# Antibody mutations at a loop of a bacterial peptidase

An arginine in a loop of the target, a bacterial peptidase, meets both chains of the starting antibody Fv, the heavy (HC) and the light (LC).

Target: MQAKHAKRIRLILTNLDQAESPQDMDLPGLRLHELKGSRKNIWSVSVSGNWRVTFRFIGRDAEIVNYEDYH

Starting design: VH: EVQLVESGGALVQPGRSLRLSCAASGFTLRSYNMHWVRQAPGKGLEWVSGILRRSIIWGYADSVKGRFTISRDNAKNSLYLQVNSLRAEDTALYYCVKLKRVPTPTGMPLFTFDYWGQGTLVTVSS VL: DIVMTQFPLSLPVTPGEPASISCRSSQSLDDGFGDEQFDWYLQKPGQSPQLLIYLVSNRFSGVPDRFSGSGSGTDFTLKISRVEAEDVGVYYCMQMVDLVTFGQGTRLEIK

Predicted structure:
Amino acid sequence: MQAKHAKRIRLILTNLDQAESPQDMDLPGLRLHELKGSRKNIWSVSVSGNWRVTFRFIGRDAEIVNYEDYH
Amino acid sequence: EVQLVESGGALVQPGRSLRLSCAASGFTLRSYNMHWVRQAPGKGLEWVSGILRRSIIWGYADSVKGRFTISRDNAKNSLYLQVNSLRAEDTALYYCVKLKRVPTPTGMPLFTFDYWGQGTLVTVSS
Amino acid sequence: DIVMTQFPLSLPVTPGEPASISCRSSQSLDDGFGDEQFDWYLQKPGQSPQLLIYLVSNRFSGVPDRFSGSGSGTDFTLKISRVEAEDVGVYYCMQMVDLVTFGQGTRLEIK
Repeated sequence: MQAKHAKRIRLILTNLDQAESPQDMDLPGLRLHELKGSRKNIWSVSVSGNWRVTFRFIGRDAEIVNYEDYH
Repeated sequence: EVQLVESGGALVQPGRSLRLSCAASGFTLRSYNMHWVRQAPGKGLEWVSGILRRSIIWGYADSVKGRFTISRDNAKNSLYLQVNSLRAEDTALYYCVKLKRVPTPTGMPLFTFDYWGQGTLVTVSS
Repeated sequence: DIVMTQFPLSLPVTPGEPASISCRSSQSLDDGFGDEQFDWYLQKPGQSPQLLIYLVSNRFSGVPDRFSGSGSGTDFTLKISRVEAEDVGVYYCMQMVDLVTFGQGTRLEIK
């Protein structure tokens, strides 16, 4: 994890810990959207620049899938 | 007509606590994300905190983290800010602010502050 | 944190003349999705702030067309084509890319 992203990622994880569905992450600056194709049901939020956190829900519980550089 | 009416501001000594309230009318608070923004006398605007429709806390400004707690009561159509361990630098007019989700052609989520209350004044002085 | 810096901080204007206010962010507000979470607000004397321009260039309901916004990345501009007495107040820029921060304000006054 890049040090410059730590504060933003902690905020995302705190929000995600409270969330019961993907729509609870529909927050300013996060650019919530669902991925397509083989990654359907995986959701993405913006960290900084091209960096994303991806996650999915199993029932009302969120599970982190990845922290990735989108290019 | 959308209205946001803040109350609960007072003159208090440092270290004391207050509970600020915002009564909403003209819309159903349950449907919207809500925020607090403050303005020290003669100074600019500082965002304080935001809370989602489902009482999920978006975040706090670093200057208030650990001391302030945002909450809402959708049955009373009201937003709250518990302000603890008050300091002189917390002296400000506290605004209740409504967040609007802006439609886009792509459906991508974009947001703006469309309505502001009149503010409630908190003065922290010895 | 994203710091928003406005220029000028004080703007005396003769009625009927144009005005221009600049806002610069400490980092790009372009996050690869084509729209920037950047607004302008006006606080008239004795009043609460009110939304003026949202998403860089969109006038809010009831805002006269003499107001226009432009910019991208780190540099944004609010223009008033012909200042009227009712335009007096403090103008704030704001970003919502990473939480919320406002510029320090530009006080527009009639001279």

This arginine, R31, lies near acidic D26 and the nonpolar pair L27 and P28. Antibody residues are marked HC or LC and numbered sequentially along each chain; unmarked residues are the target's. All structures and effects on binding come from computation, not experiment.

1. The first mutant changes E to S at LC position 36, in CDR-L1, where the glutamate has no steady target contact. The mutation is expected to reduce affinity and is dropped. The mutant cannot be placed reliably on the target, and contacts do not explain the loss.

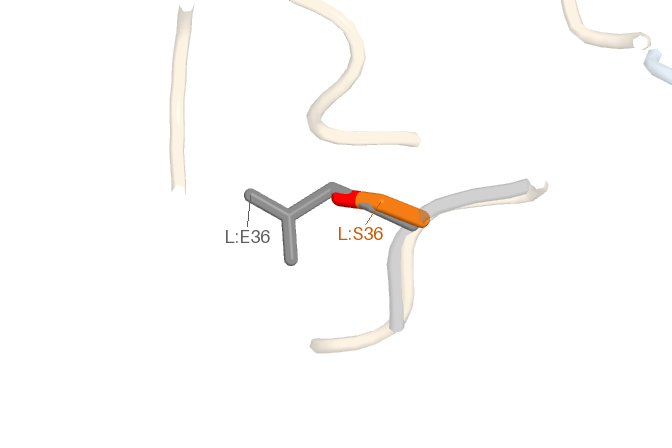
E to S at LC position 36, overlaid on the earlier pose, with the old side chain gray, the new orange, and no target residue (otherwise blue) close enough to draw. Here and below, any dashes link polar atoms that lie close in one sampled model; the discussion ignores those that don't recur across predictions.

2. W to P at HC position 58 removes a CDR-H2 ring that rests on L27 and P28. The modelled interaction gets weaker, so tryptophan stays. No dependable pose emerges, but proline probably covers less of this nonpolar pair and may distort the backbone.

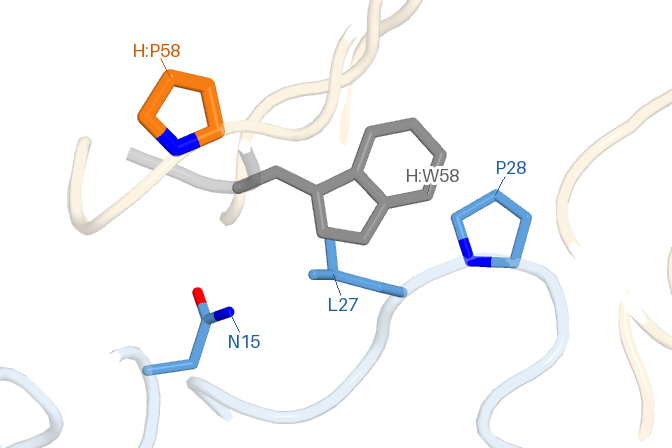
W to P at HC position 58, with target N15, L27 and P28.

3. In CDR-H3, M to S at HC position 108 shortens a side chain lying against R31. Predicted affinity is essentially unchanged, and methionine is retained. Serine only grazes R31, which suggests that the methionine contact contributes little.

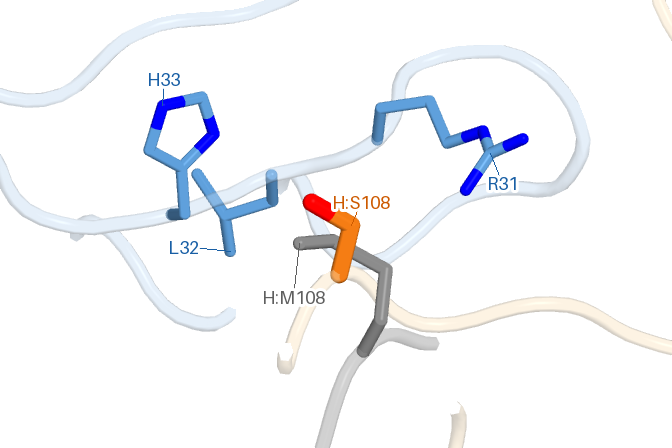
M to S at HC position 108, with target R31, L32 and H33.

4. D to L at LC position 98 replaces the CDR-L3 aspartate that forms a salt bridge with R8, on a target helix. The result is a predicted loss, and aspartate is kept. The new geometry is uncertain, but leucine's inability to pair with a positive charge is the likely cost.

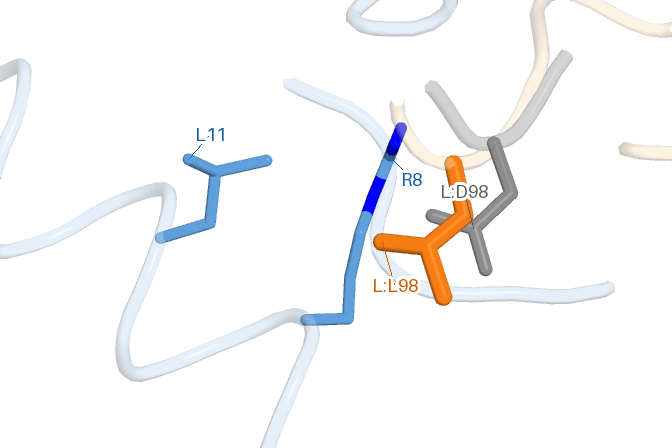
D to L at LC position 98, with target R8 and L11.

5. M to F at LC position 96 alters a CDR-L3 residue that touches P28 and shares a backbone hydrogen bond with G29. This mutant is a poorer predicted binder and is set aside. Its contacts are unresolved; a rigid ring may fit badly where flexible methionine can adapt.

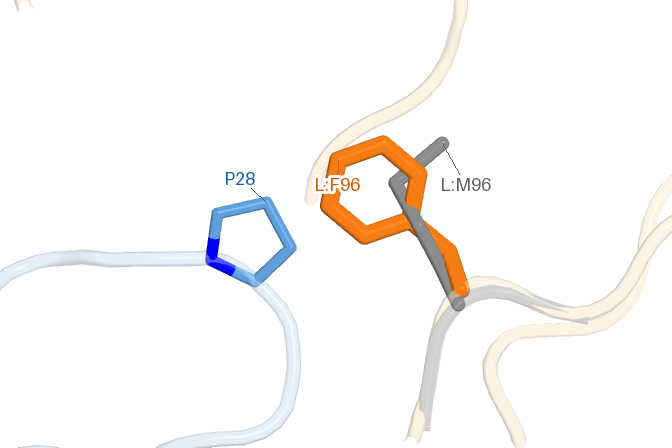
M to F at LC position 96, overlaid on the earlier pose, with target P28.

6. F to W at LC position 33 enlarges the CDR-L1 ring that sits against R31, H33 and R52. Predicted affinity falls, and phenylalanine remains. With no trustworthy pose, one possible explanation is that the indole is too bulky for the space among these residues.

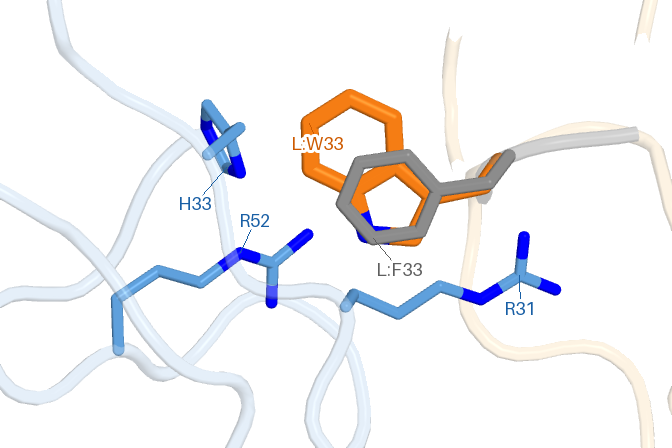
F to W at LC position 33, with target R31, H33 and R52.

7. M to I at HC position 108 puts a branched side chain in place of the methionine touching R31. The mutation is expected to enhance affinity, and this becomes the best design so far. Isoleucine contacts both R31 and H33, although HC P109 loses its R31 contact. Since serine made little difference, the benefit plausibly comes from the added packing against H33.

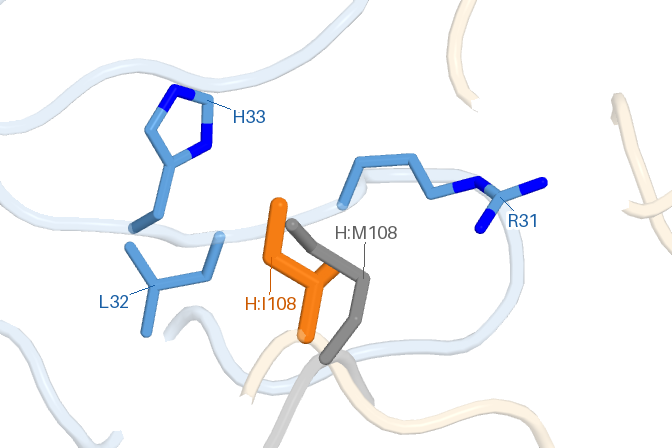
M to I at HC position 108, with target R31, L32 and H33.

8. F to H at HC position 111 changes a CDR-H3 ring spanning D26, L27 and P28. Against the best design so far, this is a predicted loss and is not kept. Histidine hydrogen-bonds to D26 and still touches P28, and HC L110 now reaches R31, but the ring's L27 contact disappears. Broad nonpolar coverage seems worth more here than the hydrogen bond.

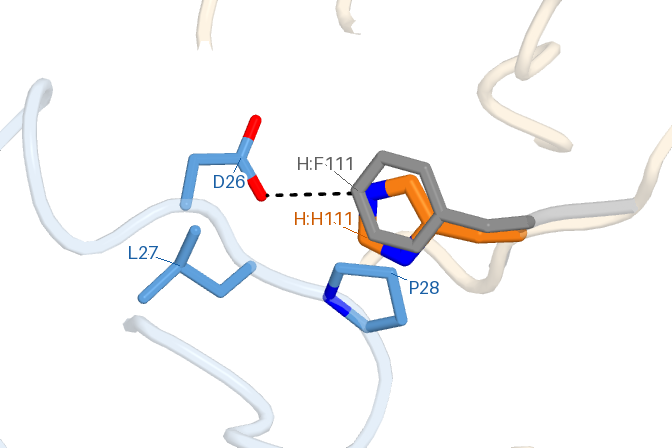
F to H at HC position 111, with target D26, L27 and P28.

9. R to E at HC position 101 reverses the charge of a CDR-H3 residue salt-bridged to D26. The modelled interaction gets much weaker, so arginine stays. No reliable arrangement is found, but glutamate would presumably turn attraction to D26 into repulsion.

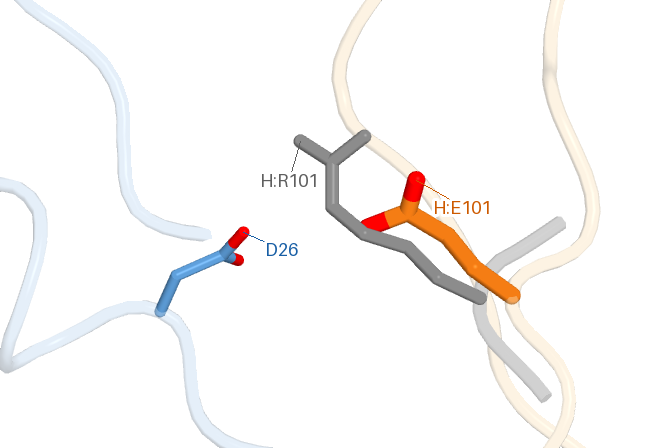
R to E at HC position 101, with target D26.

10. W to K at HC position 58 exchanges the ring on L27 and P28 for a flexible, charged chain. The mutant is a far poorer predicted binder and is discarded. Its placement is uncertain, though the lysine and proline results together suggest that this patch needs a broad nonpolar face.

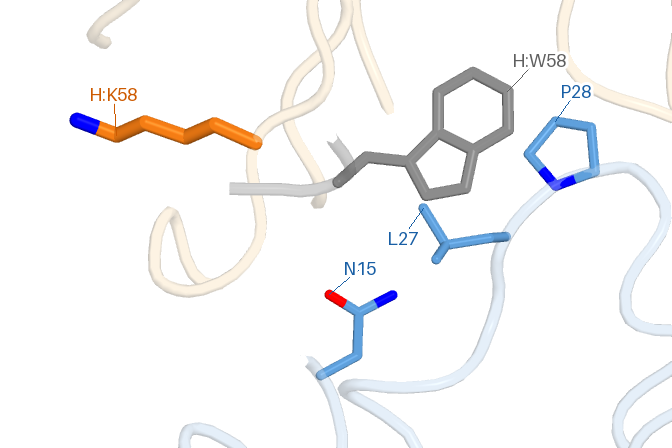
W to K at HC position 58, with target N15, L27 and P28.

11. D to S at LC position 31 replaces a CDR-L1 aspartate that lies against target R31, forms a salt bridge with it, and makes a backbone hydrogen bond to R52. A large predicted loss follows, and aspartate is retained. Serine touches and hydrogen-bonds to R31, but the salt bridge and R52 bond are gone. A neutral partner apparently cannot substitute for the charged one.

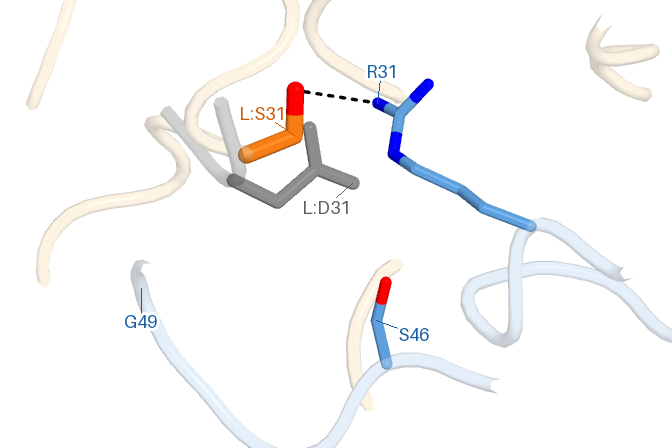
D to S at LC position 31, with target R31, S46 and G49.

12. F to D at LC position 33 puts an acid where the ring meets R31, H33 and R52. This is expected to reduce affinity sharply and is not adopted. Aspartate touches R31 and forms salt bridges with R31 and R52, while HC R101 adds packing against D26, but the aspartate misses H33. The charge pairs probably cannot repay the lost ring packing and the cost of shedding water. Given the tryptophan result, ring size seems to matter too.

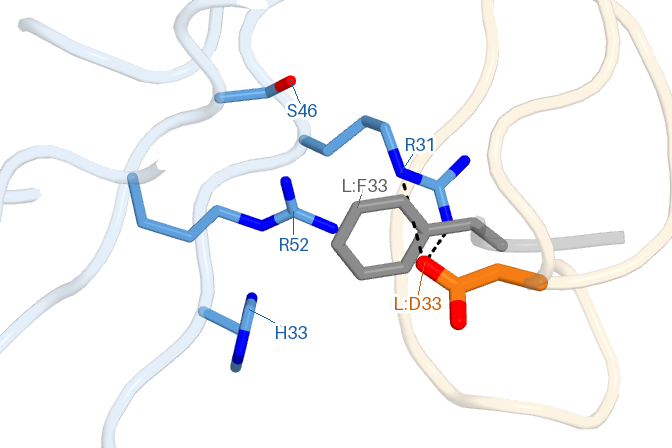
F to D at LC position 33, with target R31, H33, S46 and R52.

13. In CDR-H2, L to H at HC position 52 replaces a leucine that contacts D24 and L27. The modelled interaction gets much stronger, making this the best design so far. Histidine keeps both contacts and hydrogen-bonds to the Q23 backbone. Elsewhere, HC R53 gains a salt bridge with D26, HC W58 bonds to the P28 backbone, and HC L110 meets R31, while LC M96 loses its G29 bond. The gain may reflect both the new histidine bond and these wider adjustments.

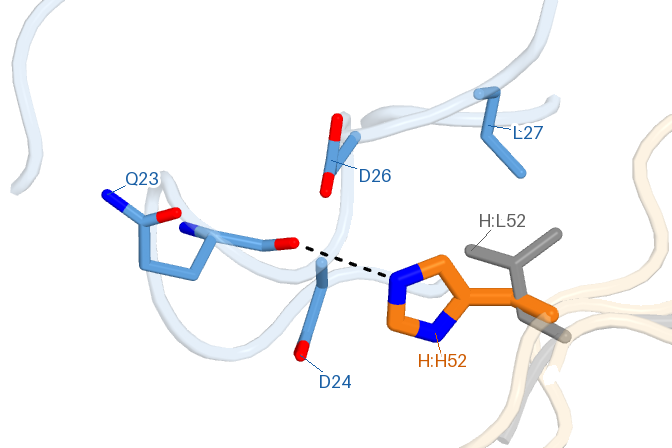
L to H at HC position 52, with target Q23, D24, D26 and L27.

14. I to S at HC position 56 trims a CDR-H2 side chain resting on Q18 and D24. The mutant is a poorer predicted binder, so isoleucine stays. Serine reaches only Q18. The LC M96 bond to G29 returns, but hydrogen bonds from HC I57 to N15 and HC W58 to P28 are lost. Isoleucine's bulk may help seat this antibody loop.

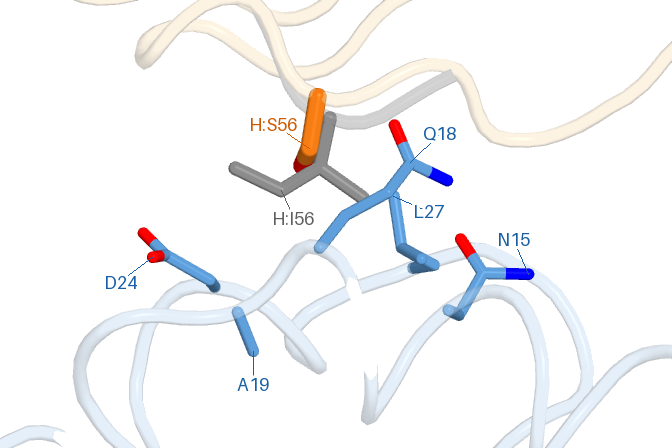
I to S at HC position 56, with target N15, Q18, A19, D24 and L27.

15. L to N at HC position 110 swaps a CDR-H3 leucine touching R31 for a similarly sized amide. Predicted binding is about the same, and leucine is kept. Asparagine hydrogen-bonds to R31, apparently an even trade for the packing.

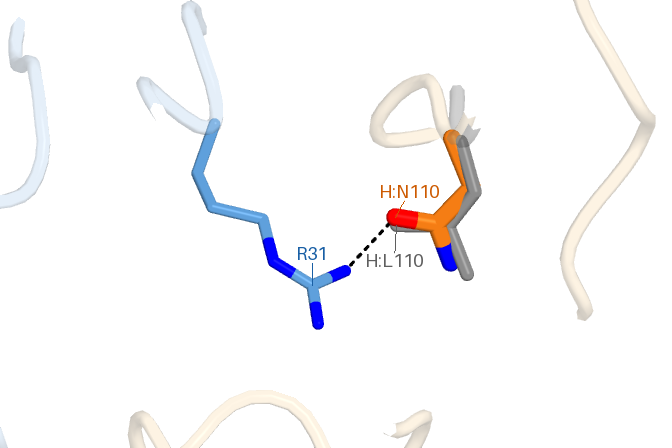
L to N at HC position 110, with target R31.

The best design overall combines M to I at HC position 108 with L to H at HC position 52. It is a far better predicted binder than the start, and its interface is modelled with moderate confidence.

Final design: VH: EVQLVESGGALVQPGRSLRLSCAASGFTLRSYNMHWVRQAPGKGLEWVSGIHRRSIIWGYADSVKGRFTISRDNAKNSLYLQVNSLRAEDTALYYCVKLKRVPTPTGIPLFTFDYWGQGTLVTVSS VL: DIVMTQFPLSLPVTPGEPASISCRSSQSLDDGFGDEQFDWYLQKPGQSPQLLIYLVSNRFSGVPDRFSGSGSGTDFTLKISRVEAEDVGVYYCMQMVDLVTFGQGTRLEIK

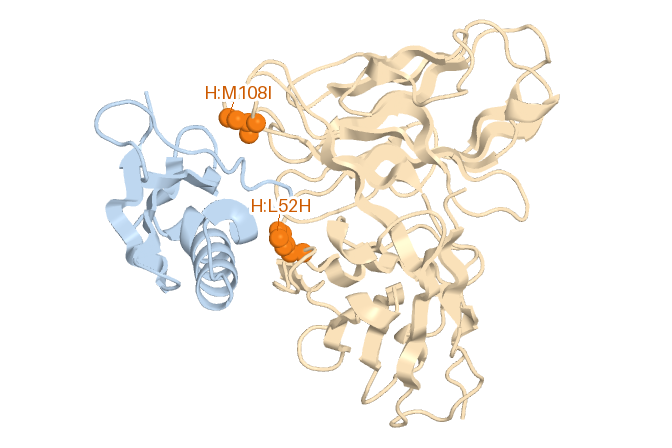
The final complex, with the target pale blue, the antibody pale orange, and the mutated side chains HC H52 and HC I108 as orange spheres.

The predictions favor a binder that covers L27 and P28 with aromatic rings, HC W58 and HC F111, and matches target charges: HC R101 for D26, LC D31 for R31, and LC D98 for R8. Near R31 and H33, they prefer phenylalanine at LC position 33 and isoleucine at HC position 108, while HC position 110 accepts leucine or asparagine. Near D24, they favor the bulk of HC I56 and a histidine at HC position 52, which adds a hydrogen bond while preserving packing. They argue against removing or reversing paired charges, introducing bulkier rings at LC positions 33 and 96, and trading aromatic packing for polar contacts.